Designing a minibinder against the Mth938 domain-containing protein

A tryptophan, its broad indole ring presented on a loop, was the most distinctive residue of this site on the Mth938 domain-containing protein. The binder was a helical miniprotein of 64 residues. Every structure and outcome here was computed, and none was measured at the bench.

Target sequence: MSSPEIASLSWGQMKVQGSTKTYKDCKVWPGGSRAWDWRETGTEHSPGVQPADVEEVVKKGVQTLVIGRGMSEALKVPPSTLEYLEKQGIDVRVLQTEQAVKEYNALVAQGVRVGGVFHSTC

Starting binder: QLREILKNLFKVIDKTRGYKDPFSYEELKEILKENGYNYDLDEDDYKVFLEILKKAYKKEKGLQ

Predicted complex (target, then binder):
């Protein structure tokens, strides 16, 4: 299963190849995507992205995980989450979401098994 | 695109409400909806956006 491209990004709105949904926050992995619902894990902008937020994507078997930390970079990514990903042997890219989408799509085009979690507001 | 959203909100604040502190996230939700910005934001997202708006508005008025 190949990783889907992110088809569009604007403030508060994302579309992913193969999905009819428009996401505010999304998870993507080889073969799929879904809404990233912060209520499932209790995530807030601070202290930020938790290991539980990325675990689903990790379990799909990715080489690289891209984290889009918001259009204004307000979403933090604490050391505990980075350490979790490192222990899984995953190359992690933490970027402002416009840059994160560009990096993610470049990795898709290279044939990398890339996943991501993206925040498209603040 | 954020700049466009902020500019439109500045116009609404200037015209109808004026800056006030606290400018609640409930008031922000109403303003966004009334101006066609019907985003699915949770309370945390609104609070962060409100802080960005407050800082940008103060900077805009300080530059003029």

In the starting model, the binder's Leu2, Ile5, Tyr39 and Phe49 gathered around that tryptophan, Trp11. Its third helix laid Val48, Phe49 and Ile52 against target Cys122, while Asp44 and Asp45 made polar contacts. Each mutant was built from the best design so far, the incumbent, and compared with it.

The first mutant combined L41I, D44L and V48I and was predicted to bind far worse. Binder Leu41, in a loop, had rested on target Lys24 and Thr121, Val48 had touched target His45 and Cys122, and Asp44 had hydrogen-bonded to that histidine. A leucine side chain cannot form such bonds, but the mutant could not be placed reliably, leaving the cause uncertain.

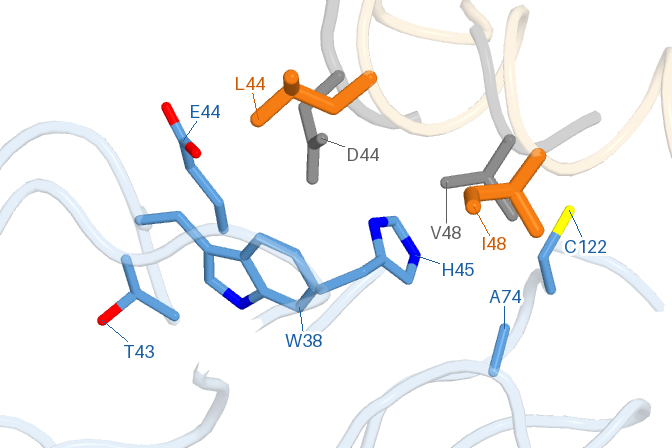
D44L and V48I near target Glu44, His45 and Cys122, with old side chains gray, new ones orange and target residues blue. These views use one predicted model apiece and draw its polar contacts as dashes; the text goes by what most predictions agree on, which may be fewer bonds.

F49W alone gave worse predicted binding. The phenylalanine had contacted both Trp11 and Cys122 of the target, and no dependable arrangement emerged with tryptophan. The larger ring may have fitted that space poorly.

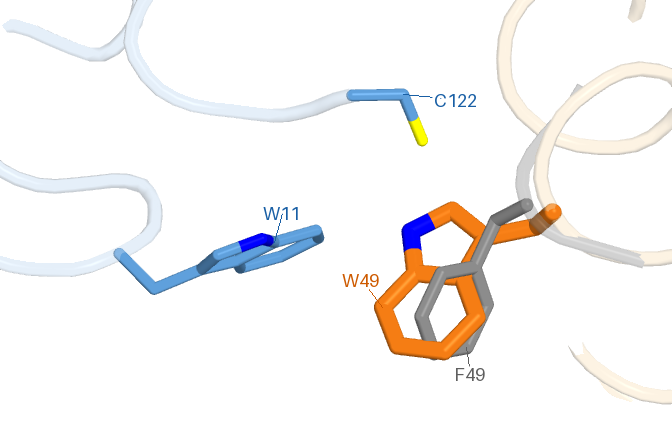
F49W beside target Trp11 and Cys122.

With Y39V and D45E, the design was predicted to bind better and became the incumbent. Binder Glu45 kept the aspartate's salt bridge to target Lys24 and hydrogen bond to Thr121. It also gained hydrogen bonds to target His119 and the Cys122 backbone, and packing against His45 and Cys122. In the binder's loop, Val39 stayed on target Trp11 and exchanged Gly12 for Lys24, while Leu41 lost its contacts. Glutamate's extra methylene plausibly supplied useful reach, although the two mutations were not separated.

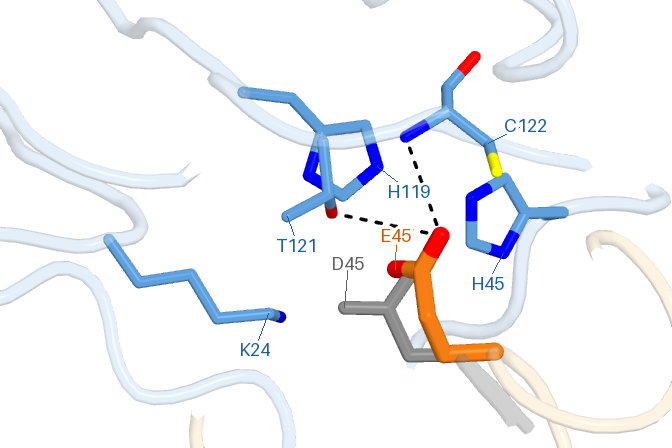
D45E among target Lys24, His45, His119, Thr121 and Cys122.

P22L, D44Y and L50M together made predicted binding far worse. Binder positions 22 and 50 had no lasting target contact before or after. Tyr44 lay against target His45 and Cys122 without the aspartate's hydrogen bonds, and binder Glu45 lost its bonds to His119 and the Cys122 backbone. New contacts from the binder's loop apparently did not compensate.

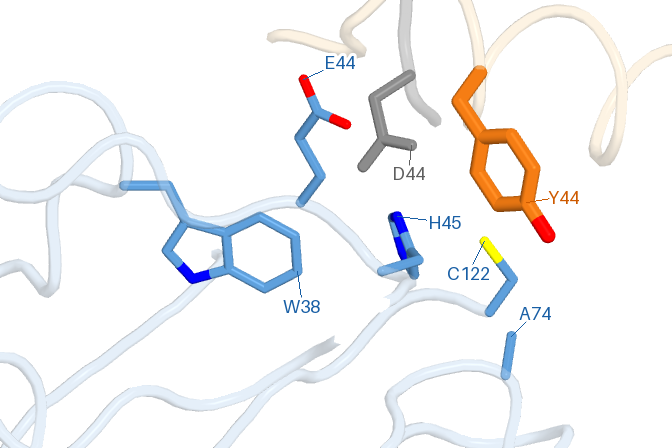
D44Y near target Glu44, His45 and Cys122.

The mutant carrying R17K and V39F was predicted to bind worse. Binder loop position 17 stayed off the interface. Phe39 kept the valine's contact with target Trp11 but not with Lys24, and binder Glu45 again let go of His119 and the Cys122 backbone. A bulky ring at 39 may have disturbed those bonds indirectly.

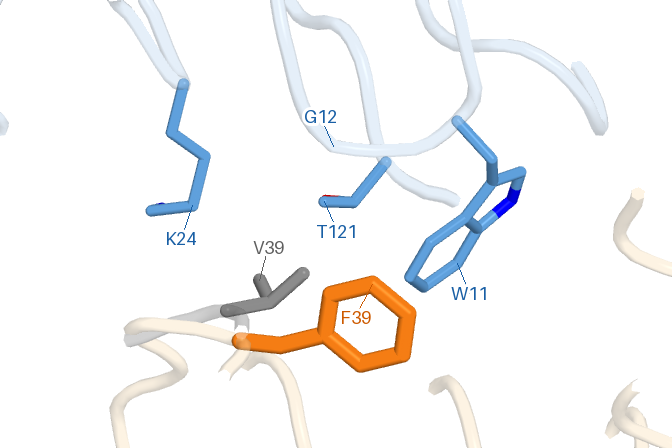
V39F with target Trp11, Gly12 and Lys24.

K7R, L41I and L50M led to better predicted binding, and all three were carried forward. They sat in the binder's first helix, a loop and the third helix, respectively. None touched the target consistently before or after, so the contacts did not explain the gain.

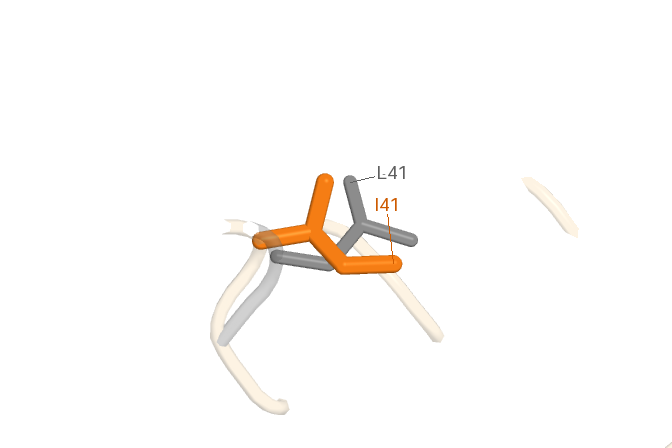
L41I, with no target residue close enough to draw.

Next came L2K, E45H and I52A, a combination predicted to bind far worse. No trustworthy complex was obtained. Binder Leu2 had covered target Trp11, Ile52 had met Cys122, and Glu45, by now without its salt bridge, had hydrogen-bonded to target His45, His119 and Thr121. The added charge, the reduced bulk or the missing carboxylate could each have been responsible.

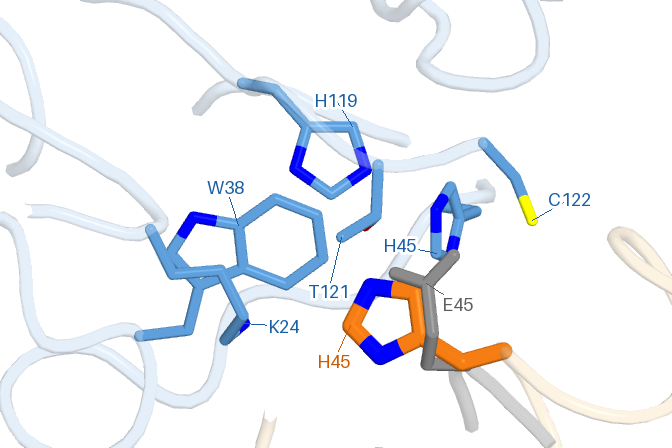
E45H amid target His45, His119, Thr121 and Cys122.

A mutant with N8I, L9A and K54R was predicted to bind better and replaced the incumbent. Neither the old nor the new residues, in the binder's first and third helices, held a target contact. Alanine generally favors helices, so an effect on the binder's own fold was conceivable, but the interface offered no explanation.

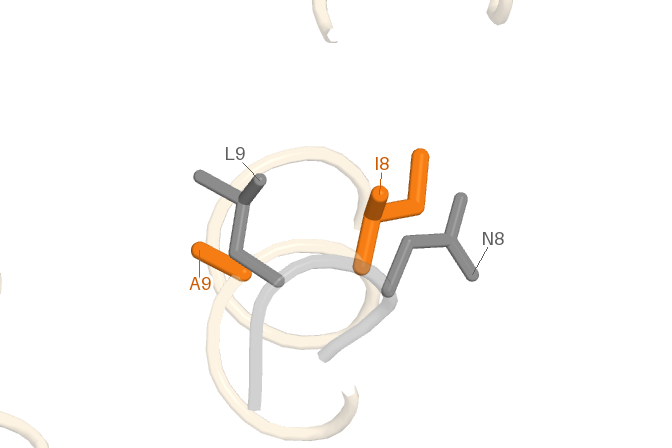
N8I and L9A, with no target residue near enough to show.

On its own, E45L left the design predicted to bind far worse, with no reliable placement on the target. The glutamate had hydrogen-bonded to target His45, His119, Thr121 and the Cys122 backbone. Leucine offers comparable bulk but no side-chain acceptors, which suggested that filling this polar site was not enough.

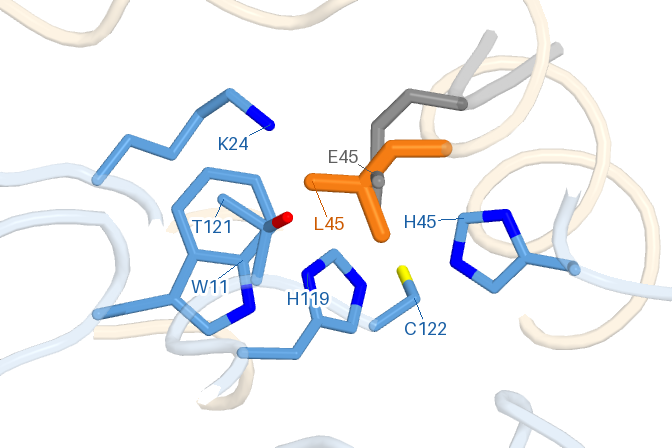
E45L laid onto the earlier pose, near target His45, His119, Thr121 and Cys122.

Predicted binding was far worse for the single mutation F49R, and the binder's position became uncertain. A flexible, charged side chain had replaced the ring that lay against target Trp11 and Cys122. Together with F49W, this implied a preference for a nonpolar group of phenylalanine's size and shape.

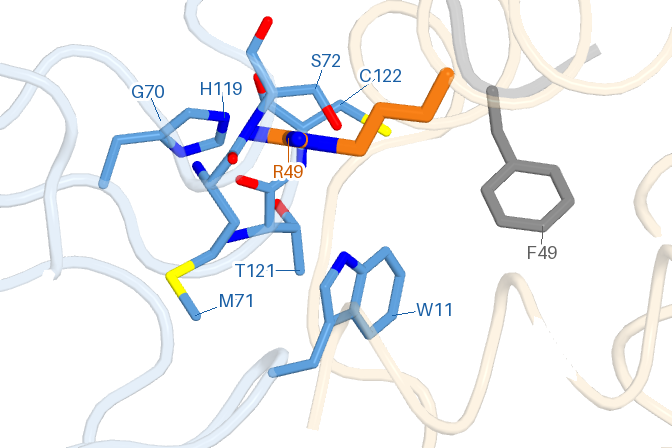
F49R laid onto the earlier pose, near target Trp11, Ser72 and Cys122.

The pair D40N and D44S was predicted to bind far worse. Binder loop residue 40 only grazed target Lys24 in either form. Ser44, however, gave up the aspartate's packing against target Glu44 and His45 and its hydrogen bonds to the histidine, against which binder Glu45 also stopped packing. Serine was probably too short to stand in for the carboxylate.

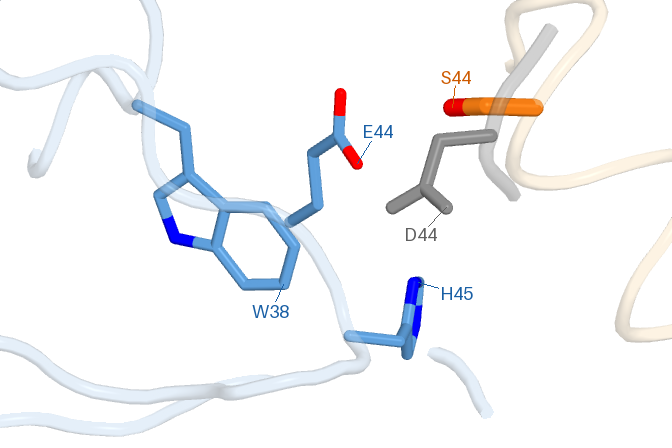
D44S with target Trp38, Glu44 and His45.

L6F produced a mutant predicted to bind better, which became the incumbent. Neither leucine nor phenylalanine at this position in the first helix made a persistent target contact. The gain belonged to this mutation alone, but its mechanism was unclear; tighter packing within the binder was one possibility.

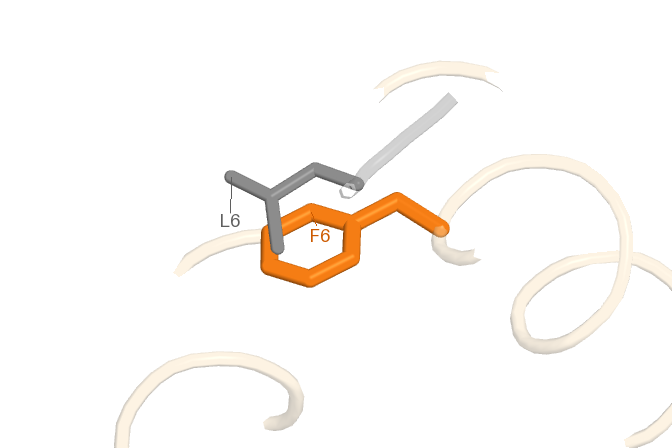
L6F, with no target residue within drawing distance.

Combining L32I, D44T and F49I gave far worse predicted binding and no credible complex. Binder Leu32, in the second helix, had by now settled against target Trp11, alongside Phe49, while Asp44 had held target His45. All three replacements branch at the beta carbon, which changes packing and tends to suit helices poorly, but their effects could not be disentangled.

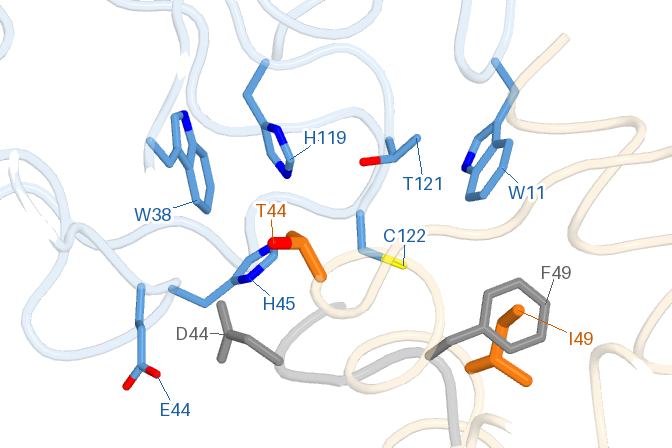
D44T and F49I laid onto the earlier pose, near target Trp11, His45 and Cys122.

When D44E and E45D exchanged the two acids, the design was predicted to bind worse. The binder's new Glu44 preserved the aspartate's contacts. Its Asp45 kept the bond to target Thr121 and formed a salt bridge with Lys24, but no longer reached His45 or Cys122. Since charge was unchanged, side-chain length at 45 seemed the likelier cause.

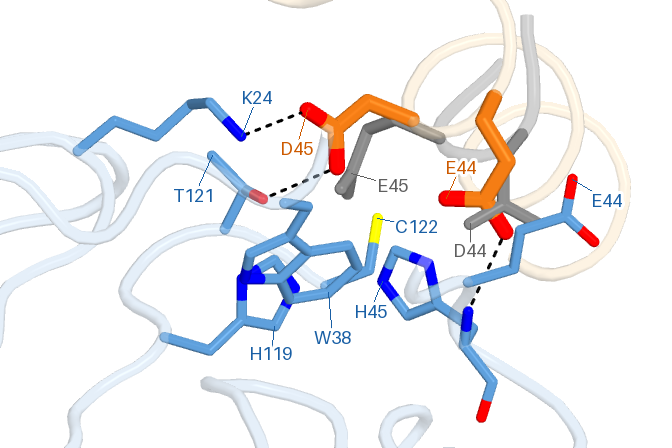
D44E and E45D among target Lys24, His45, Thr121 and Cys122.

For L2R with Y37F, the prediction was worse binding. Binder loop residue 37 leaned on target Trp11 with or without its hydroxyl. Leu2 had also packed there, whereas Arg2 merely brushed target Trp11, Met71 and Gln96. Binder Ile5 gained contact with the tryptophan as Leu32 lost it. A charged residue at position 2 probably made a poorer cover for the indole.

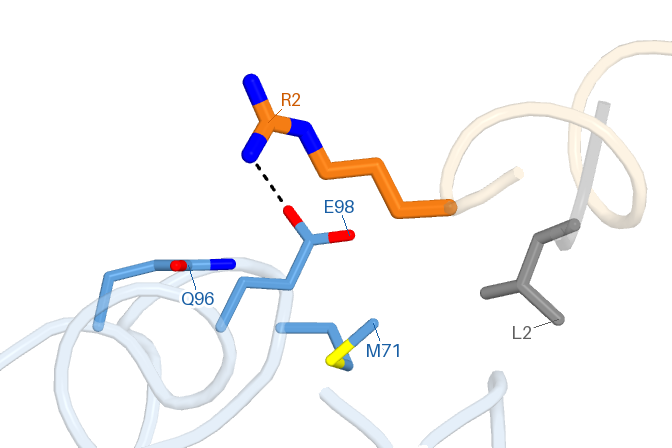
L2R near target Met71, Gln96 and Glu98, with the old binder laid onto the new pose.

E45N by itself was predicted to bind far worse and yielded no convincing complex. The incumbent's glutamate had hydrogen-bonded to target His45, Thr121 and the Cys122 backbone. Asparagine can form hydrogen bonds too, but it is shorter and neutral, so polarity alone appeared insufficient.

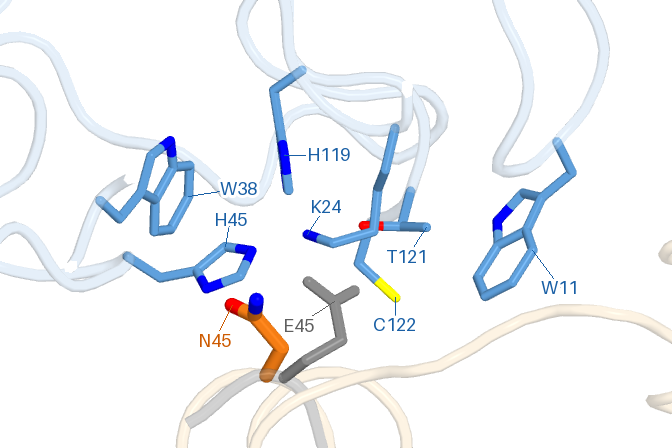
E45N laid onto the earlier pose, near target His45, Thr121 and Cys122.

The L2M and D44H mutant was predicted to bind far worse. Binder Met2 retained the contact with target Trp11, but His44 disengaged, making it the stronger suspect. Binder Glu45 also lost its bond to target His45 and its packing against Cys122. It regained the Lys24 salt bridge, and binder Val39 and Ile52 picked up target Trp11 and Ser72, respectively, evidently without making up the loss.

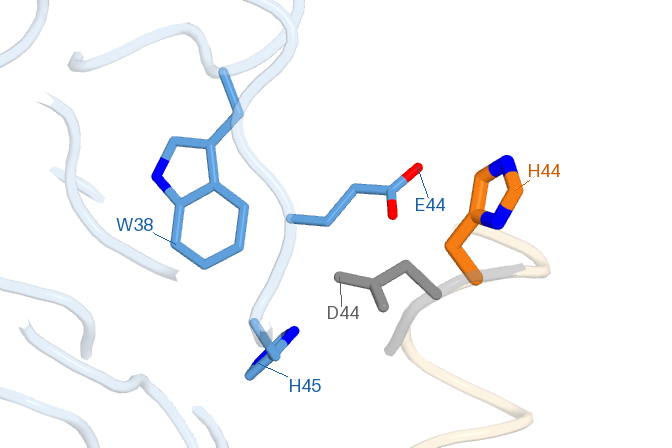
D44H beside target Trp38, Glu44 and His45.

The best design overall was therefore the incumbent established by L6F, which was predicted to bind far better than the start and had a confidently modelled interface. It carried L6F, K7R, N8I, L9A, Y39V, L41I, D45E, L50M and K54R.

Final binder: QLREIFRIAFKVIDKTRGYKDPFSYEELKEILKENGYNVDIDEDEYKVFMEILRKAYKKEKGLQ

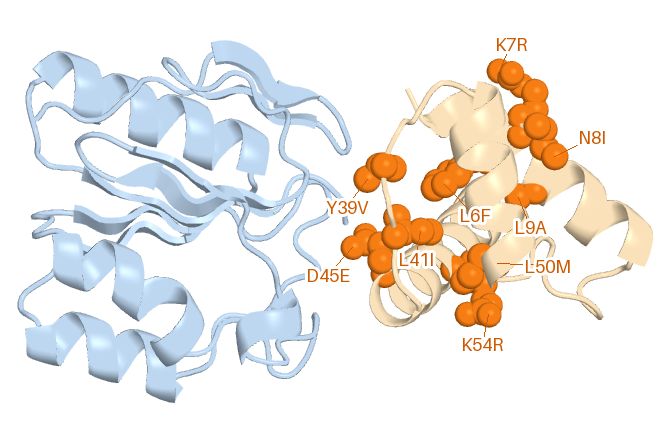
The final complex, with the target pale blue, the binder pale orange and side chains that differ from the start as orange spheres.

The predictions favored two neighboring acids on the binder's third helix. Glutamate at 45 reached target His45, Thr121 and the Cys122 backbone, and shorter or neutral replacements fared worse. Aspartate at 44 bonded to the side chain and backbone of target His45 despite the like charge of target Glu44 nearby. Every mutant that replaced it lost ground, though always with other mutations present.

Around those acids, the predictions favored closely fitted nonpolar side chains: binder Phe49 against both Trp11 and Cys122, Leu2, Leu32 and the Tyr37 ring around Trp11, Val48 and Ile52 on Cys122, and a compact Val39 beside target Gly12 and Lys24. Positions away from the interface offered further predicted gains. The changes to avoid were removing either carboxylate, shortening the glutamate, enlarging the ring at 49, and putting a positive charge at binder position 2 or 49.